A protein surface that mixes nonpolar and charged side chains sets a binder two tasks at once: covering the hydrocarbon, and leaving each charge either water or a suitable partner. The site considered here is such a mixture, spread over helix and loops. It belongs to the methylated-DNA-[protein]-cysteine S-methyltransferase DNA binding domain-containing protein of Terasakiispira papahanaumokuakeensis.

Target sequence: MSPGLARLVEVLALLPPGRLMTYGELARQAALGSPRMSARLLGQLPDRERLPWWRIVNAQRRISEHGAQDEQHQRLAEEGLLPDTRGRYPISAFWP

The starting binder, a 112-residue nanobody: EVQLVESGGGLVQAGGSLRLSCVASGISLKGNTLAWYRQPPGNERDWVATIYNEATAYADSVKGRFTVSRDNAKNTLYLQMNSLEPEDTATYYCWDQYTKIWGQGTLVTVSS

Computed backbone of the complex, before any changes:
Amino acid sequence: MSPGLARLVEVLALLPPGRLMTYGELARQAALGSPRMSARLLGQLPDRERLPWWRIVNAQRRISEHGAQDEQHQRLAEEGLLPDTRGRYPISAFWP
Amino acid sequence: EVQLVESGGGLVQAGGSLRLSCVASGISLKGNTLAWYRQPPGNERDWVATIYNEATAYADSVKGRFTVSRDNAKNTLYLQMNSLEPEDTATYYCWDQYTKIWGQGTLVTVSS
Repeated sequence: MSPGLARLVEVLALLPPGRLMTYGELARQAALGSPRMSARLLGQLPDRERLPWWRIVNAQRRISEHGAQDEQHQRLAEEGLLPDTRGRYPISAFWP
Repeated sequence: EVQLVESGGGLVQAGGSLRLSCVASGISLKGNTLAWYRQPPGNERDWVATIYNEATAYADSVKGRFTVSRDNAKNTLYLQMNSLEPEDTATYYCWDQYTKIWGQGTLVTVSS
């Protein structure tokens, strides 16, 4: 596992249920160079079932179009997170 | 069948300490993200702490007082609670991120 992916996995694994983080904040906490790098490494997770990739949303507080957006919506809903009519998740849910 | 069973709750005076345990059966806890939650009387379930391997995170209200840990050989999650306050009174639950299974809870009552 690359050092960048290892750092991202540790940050991601600690993100609690019902809480969210942007790609940019994930990158900052994992000491990655950009939000795009965090998005790329999220596609390389060693265990998508155990690591909460679904808790990462874009800077507009919306789910990005990545091919698994329906699954992401469902997993967030199971954690009590619902977007408004414009698809935006509540500011109060963002962690830390 | 997967089960999580909490224990170690009880009545303790403010300033005291307790150690909670959560024993898993039917699944190995190794490599999973595990969490403690608590539900104060009449309130919603609140996040307390999370552990993944050696990495930990805590709610601000418990930082410096509570420590989450795990013993993979015993398939057990722990919560060491020090400097307890009456506001810590709650039913404490362990939770496994992978299975989404909750334990049955253990009641902690902190008296002044």

Residues are numbered sequentially along each chain, not by an antibody scheme. All structures and binding outcomes here are computed, not measured. Each step makes one or two swaps in the current lead, the best design so far. The first lead is the starting nanobody, which has no reliable modelled position on the target.

Does A55R, in CDR2, undermine whatever the starting design does well against the target?

Prediction: Yes, it undermines it. A small methyl side chain becomes a long, positively charged one. Neither version can be placed reliably, so contacts cannot explain the loss, and the swap is dropped.

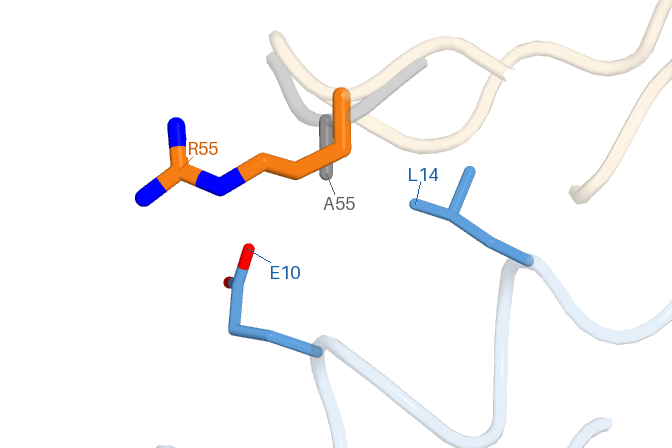
A55R is shown with target E10 and L14, with the old side chain gray, the new one orange and target residues blue. Only one of the repeated predictions is pictured each time, with dashes for its possible hydrogen bonds; the description keeps to bonds found in a majority of the models.

Does A55P+Y98L make this nanobody a better binder?

Prediction: No, a worse one. Proline restricts the CDR2 backbone, while leucine removes an aromatic ring and a hydroxyl from CDR3. The binding geometry stays uncertain and neither swap can be blamed alone. The starting design remains the lead.

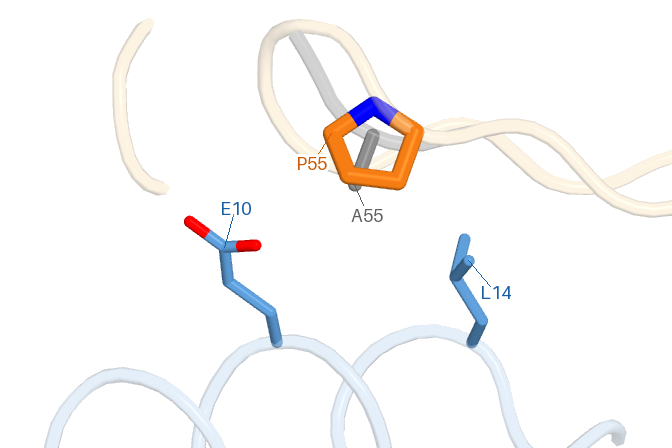
A55P is shown with target E10 and L14.

Does Y52L+T56W confer improved recognition of the target?

Prediction: No, recognition worsens. CDR2 loses one aromatic ring and gains a larger ring system four positions along. There is still no dependable interface to interpret, and both swaps are discarded.

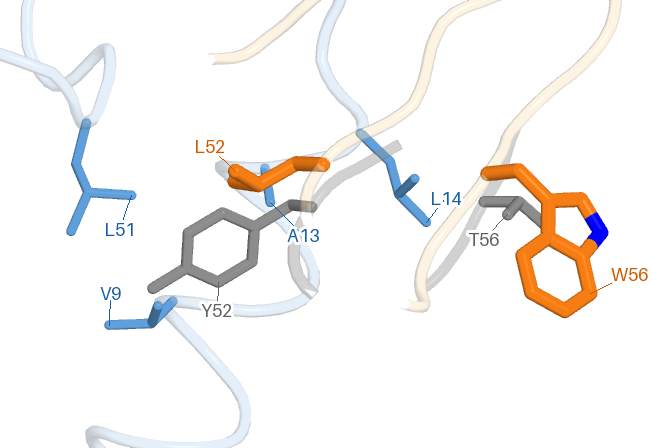
Y52L+T56W is shown with target V9, A13, L14 and L51.

Hypothetically, would T33I, in CDR1, make the nanobody worse at binding the target or better?

Prediction: Better. The nanobody now takes up a well-defined position, with I33 resting against target A13 and L51. Isoleucine keeps threonine's branch at the beta carbon but replaces the hydroxyl with more hydrocarbon, which plausibly suits these two nonpolar neighbours. The T33I design becomes the current lead.

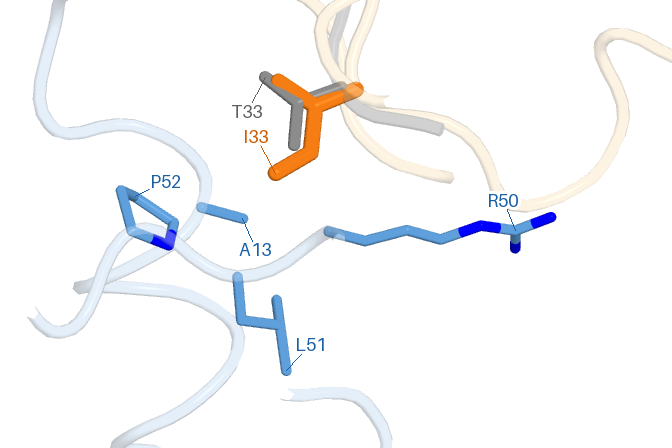
T33I is shown with target A13, R50, L51 and P52.

What is the expected binding outcome of I33V+Y98F relative to the current lead?

Prediction: Likely impaired. In the lead, binder I33 meets target A13 and L51, and binder Y98 lies against target E49 and R50. Removing one carbon from the first and the hydroxyl from the second leaves the complex poorly defined. Either loss could be responsible, and neither swap is kept.

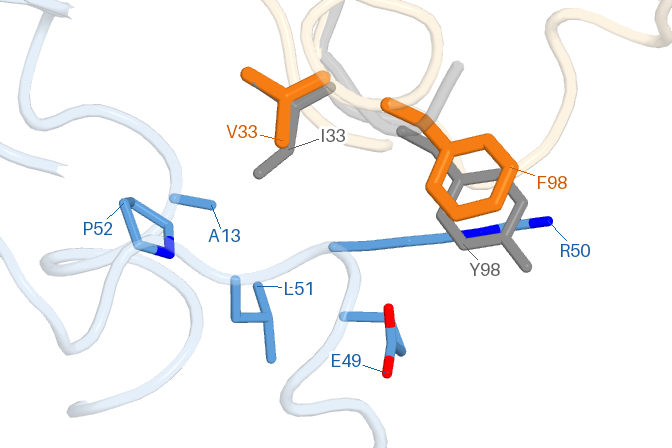
I33V+Y98F is shown with target A13, E49, R50, L51 and P52.

Does A57Y undermine what the current lead already does well?

Prediction: Yes, severely. A57 in CDR2 sits against target L14, and with tyrosine there the nanobody no longer docks reliably. Where a methyl group already reaches the target, there is probably too little room for a phenol ring. Alanine stays.

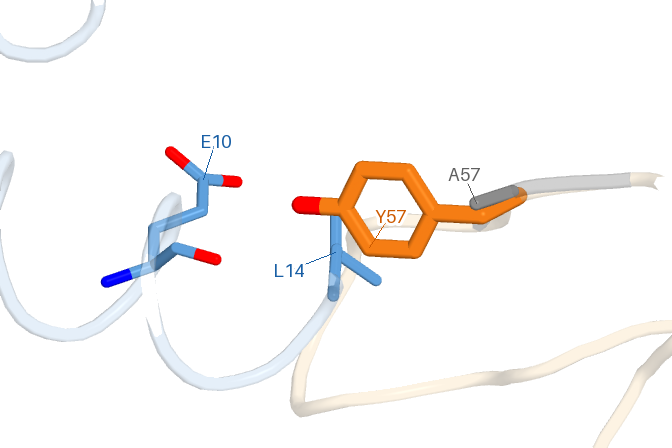
A57Y, laid onto the lead's pose, is shown with target E10 and L14.

Does Q97L, in CDR3, make this a better binder?

Prediction: No, a far worse one. Binder Q97 hydrogen-bonds to the backbone of target R50 and to target R55. Leucine's side chain can form neither bond, and the variant has no settled placement. This spot appears to need a polar group, so the swap is rejected.

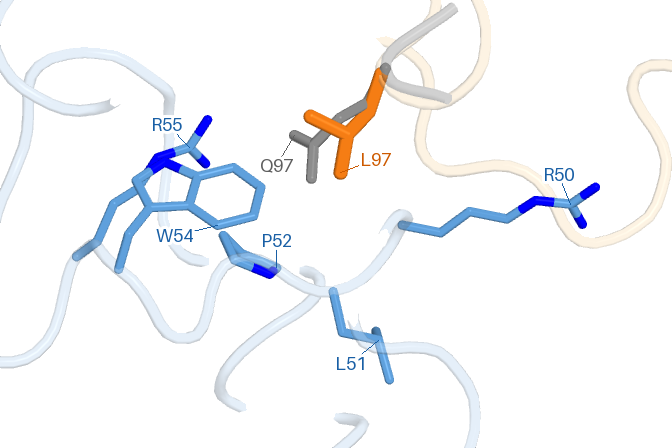
Q97L is shown with target R50, L51, P52, W54 and R55.

Does T50D+Y58E, in CDR2, improve recognition of the target?

Prediction: No, recognition worsens sharply. In the lead, binder T50 contacts target L14, while binder Y58 only grazes target W95. With two carboxylates in their place, the binding geometry becomes uncertain. Burying a charge against leucine is a plausible cost, but the two swaps are not tested separately. Both are dropped.

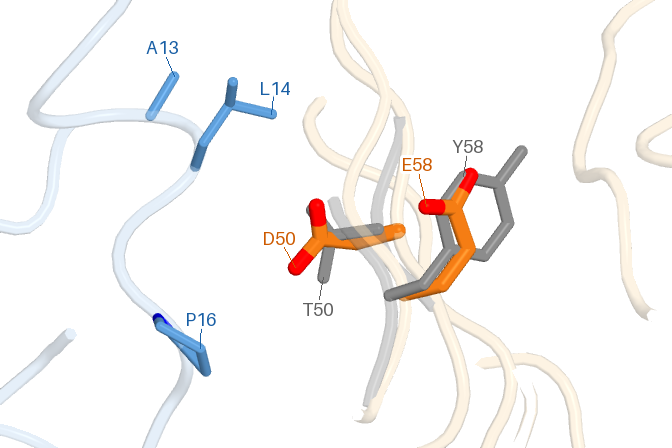
T50D+Y58E, laid onto the lead's pose, is shown with target A13, L14 and P16.

Would I33L make the nanobody worse at binding the target or better?

Prediction: Much worse. The lead's fit against target A13 and L51 gives way to an ill-defined complex. Leucine has the same atoms as isoleucine but branches one carbon farther out, which suggests that shape matters here as well as hydrophobicity. The lead keeps I33.

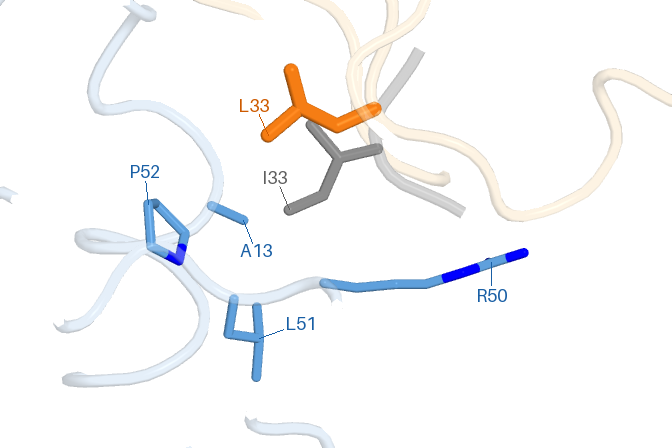
I33L is shown with target A13, R50, L51 and P52.

How is Y52K expected to bind relative to the current lead?

Prediction: Likely much impaired. Y52 in CDR2 covers target V9 and A13, and the lysine variant cannot be positioned with confidence. A flexible chain ending in a charge is presumably a poor substitute for a broad ring on this nonpolar stretch of helix. Tyrosine is retained.

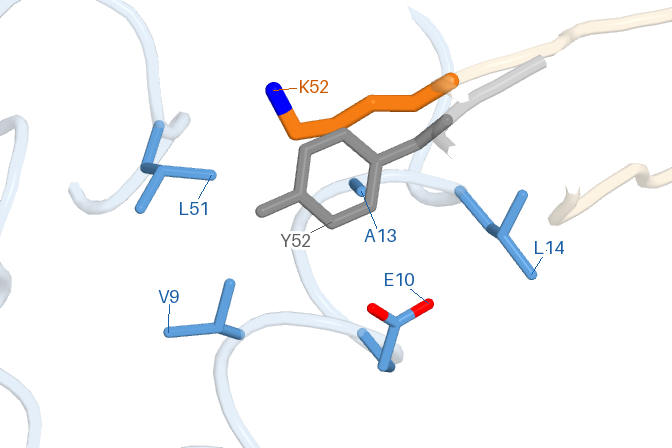
Y52K is shown with target V9, E10, A13, L14 and L51.

Does A55L undermine the current lead's hold on the target?

Prediction: Yes, it does. Binder A55 nestles against target E10 and L14, whereas the leucine variant lacks a dependable pose. Arginine also fared worse here, as did proline in a paired swap, so the position may suit a small residue with an ordinary backbone. The lead is unchanged.

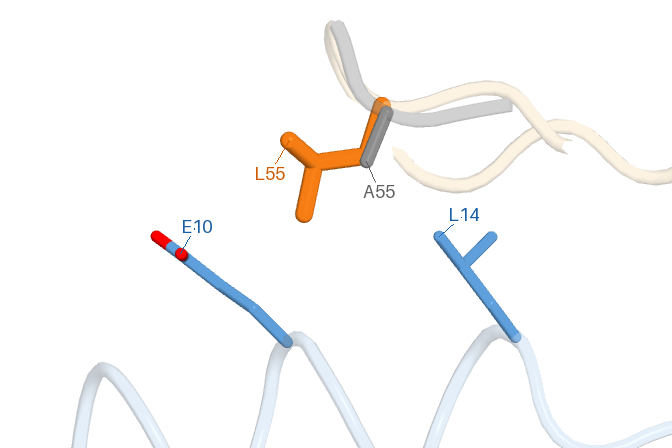
A55L is shown with target E10 and L14.

Does Q97E make this nanobody a better binder?

Prediction: Yes, a far better one. Glutamine's hydrogen bonds to the target R50 backbone and target R55 are replaced by a salt bridge with that same R55. Glutamate, unlike leucine, preserves the shape and polarity of glutamine, and its negative charge complements arginine.

Two like-charge pairings also appear, binder E97 near target E79 and binder K100 near target R55, but the attraction seems to outweigh them. The current lead now carries T33I+Q97E.

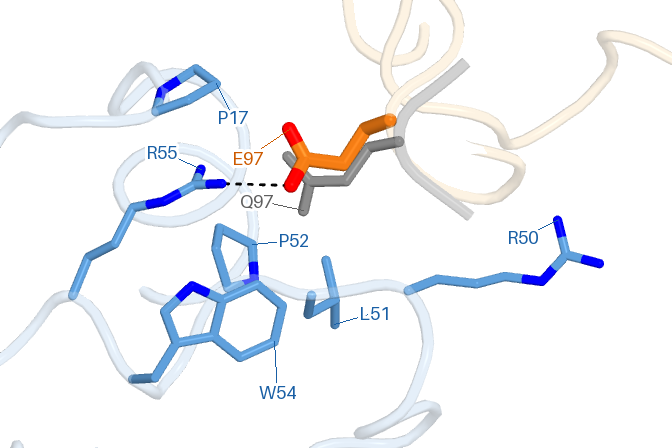
Q97E is shown with target P17, R50, L51, P52, W54 and R55.

Does Y98D+T99N, in CDR3, confer improved recognition of the target?

Prediction: Yes, recognition improves. Where binder Y98 leans on target E49 and R50, D98 keeps the R50 contact and adds a salt bridge to it. Binder position 99 makes no lasting contact before or after, so aspartate is the likelier contributor, though this step cannot separate the two.

The wider interface also adjusts. Binder I33 gains contact with target R50, and framework residues Y37 and W47 reach target P17. Binder N32 loses its hydrogen bond to target R50, and binder E97 loses both its bridge to target R55 and its closeness to target E79. Both swaps join the current lead.

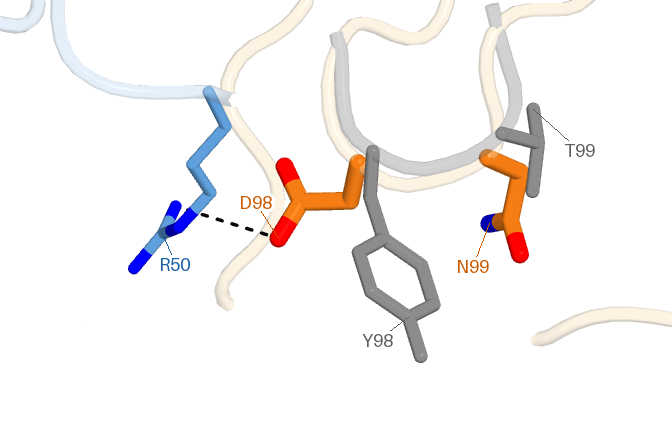
Y98D+T99N is shown with target R50, with the previous binder laid onto the new pose.

Hypothetically, would D98T make binding worse or better?

Prediction: Far worse. Threonine still touches target R50 but cannot form the salt bridge. Binder I33 and E97 also lose contact with R50, and binder W47 with target P17. The bridge from binder E97 to target R55 returns without rescuing the design. This single swap supports the inference that a negative charge at position 98 helps anchor the interface, and D98 stays.

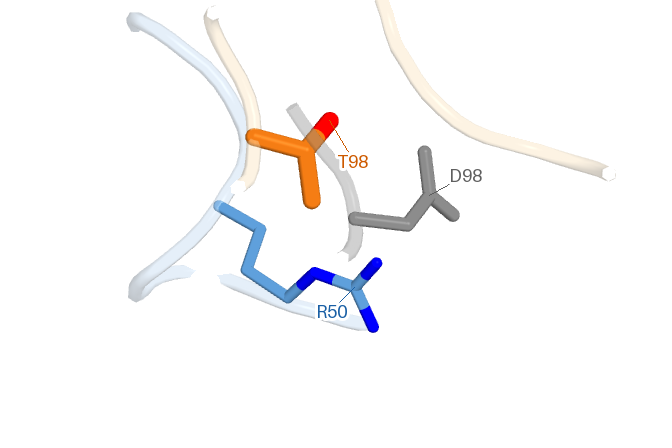
D98T is shown with target R50.

What binding outcome is expected for Y52P relative to the current lead?

Prediction: Likely impaired, and badly. In this lead, binder Y52 spans target V9, E10 and A13, while the proline variant finds no convincing placement. Proline offers much less surface and may also distort CDR2. Taken with the lysine result, this points to the value of the ring, which is kept.

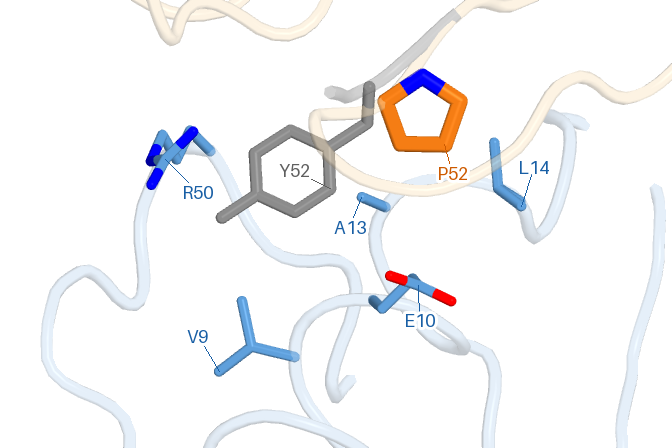
Y52P, laid onto the lead's pose, is shown with target V9, E10, A13, L14 and R50.

Does I33M undermine what the current lead does well against the target?

Prediction: Yes, greatly. Methionine touches the same target residues as isoleucine, A13 and R50. Elsewhere, binder Y52 gains a hydrogen bond to target R50, and binder T50 loses contact with target L14. The longer, unbranched chain may shift how CDR2 sits, although these modest changes do not fully explain so large a drop. The swap is discarded.

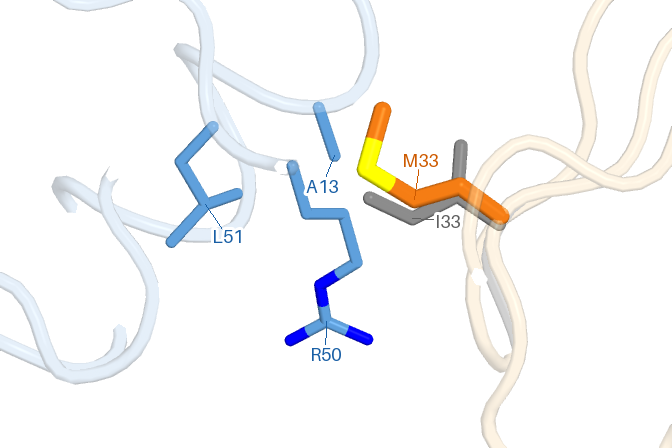
I33M is shown with target A13, R50 and L51.

Does I33L make a better binder now that CDR3 has changed?

Prediction: No, a far worse one again. This time leucine retains the contacts with target A13 and R50, and both binder Y52 and the backbone of binder G31 gain hydrogen bonds to R50. The contacts therefore do not account for the loss. Across the variants at position 33, a reasonable inference is that isoleucine's size, nonpolar character and beta branch are needed together. The lead stands.

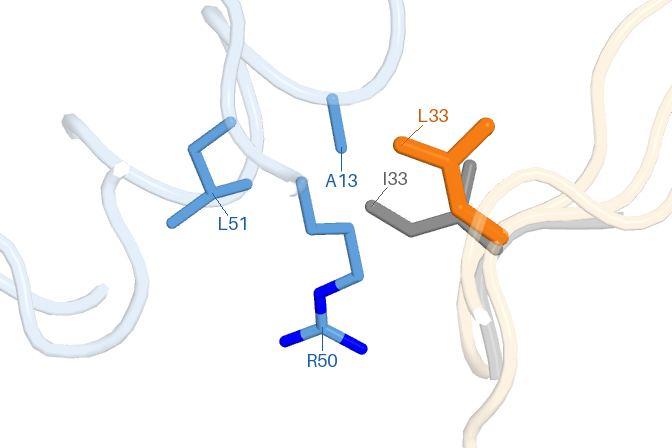
I33L is shown with target A13, R50 and L51.

The best design overall is T33I+Q97E+Y98D+T99N. It is predicted to bind far better than the starting nanobody, and its interface is modelled with confidence.

Final sequence: EVQLVESGGGLVQAGGSLRLSCVASGISLKGNILAWYRQPPGNERDWVATIYNEATAYADSVKGRFTVSRDNAKNTLYLQMNSLEPEDTATYYCWDEDNKIWGQGTLVTVSS

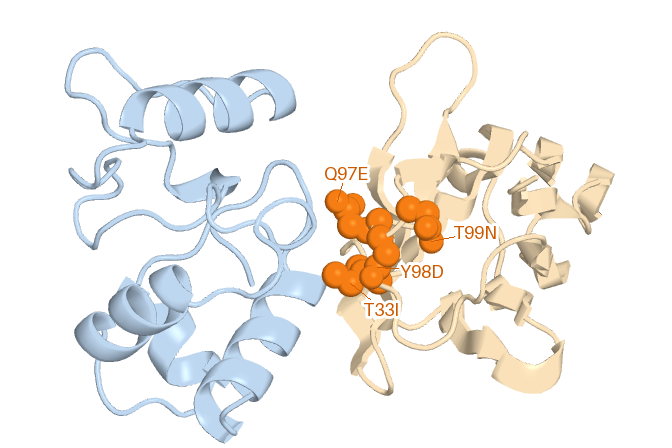
The final complex is shown with the target pale blue, the binder pale orange and the side chains of T33I+Q97E+Y98D+T99N as orange spheres.

Against this target, the predictions favor a close, uncharged fit along the helix from V9 to L14. Binder position 33 does best with isoleucine, meeting target A13 and reaching R50 in the nearby loop, and position 52 with tyrosine, lying across target V9, E10 and A13. The small binder residues T50, A55 and A57 surround target L14. In the framework, Y37 meets target P17 and W47 meets target P16, P17 and W95, though neither aromatic residue is varied here.

At the target loop bearing R50, the predictions favor an acidic CDR3. Binder D98 forms a salt bridge with R50, binder E97 lies against the same arginine, and binder K100 hydrogen-bonds to the backbone of target E49. Binder N99 has no demonstrated role of its own.

The predictions argue against bulk at binder positions 55 and 57, loss of the ring at 52, and removal of the acid at 97 or 98. Acidic residues are not welcome everywhere, since adding them at binder positions 50 and 58 together fares badly. Nor are nonpolar residues interchangeable: at position 33, leucine and methionine can reach the same target residues as isoleucine and still give much weaker predicted binding.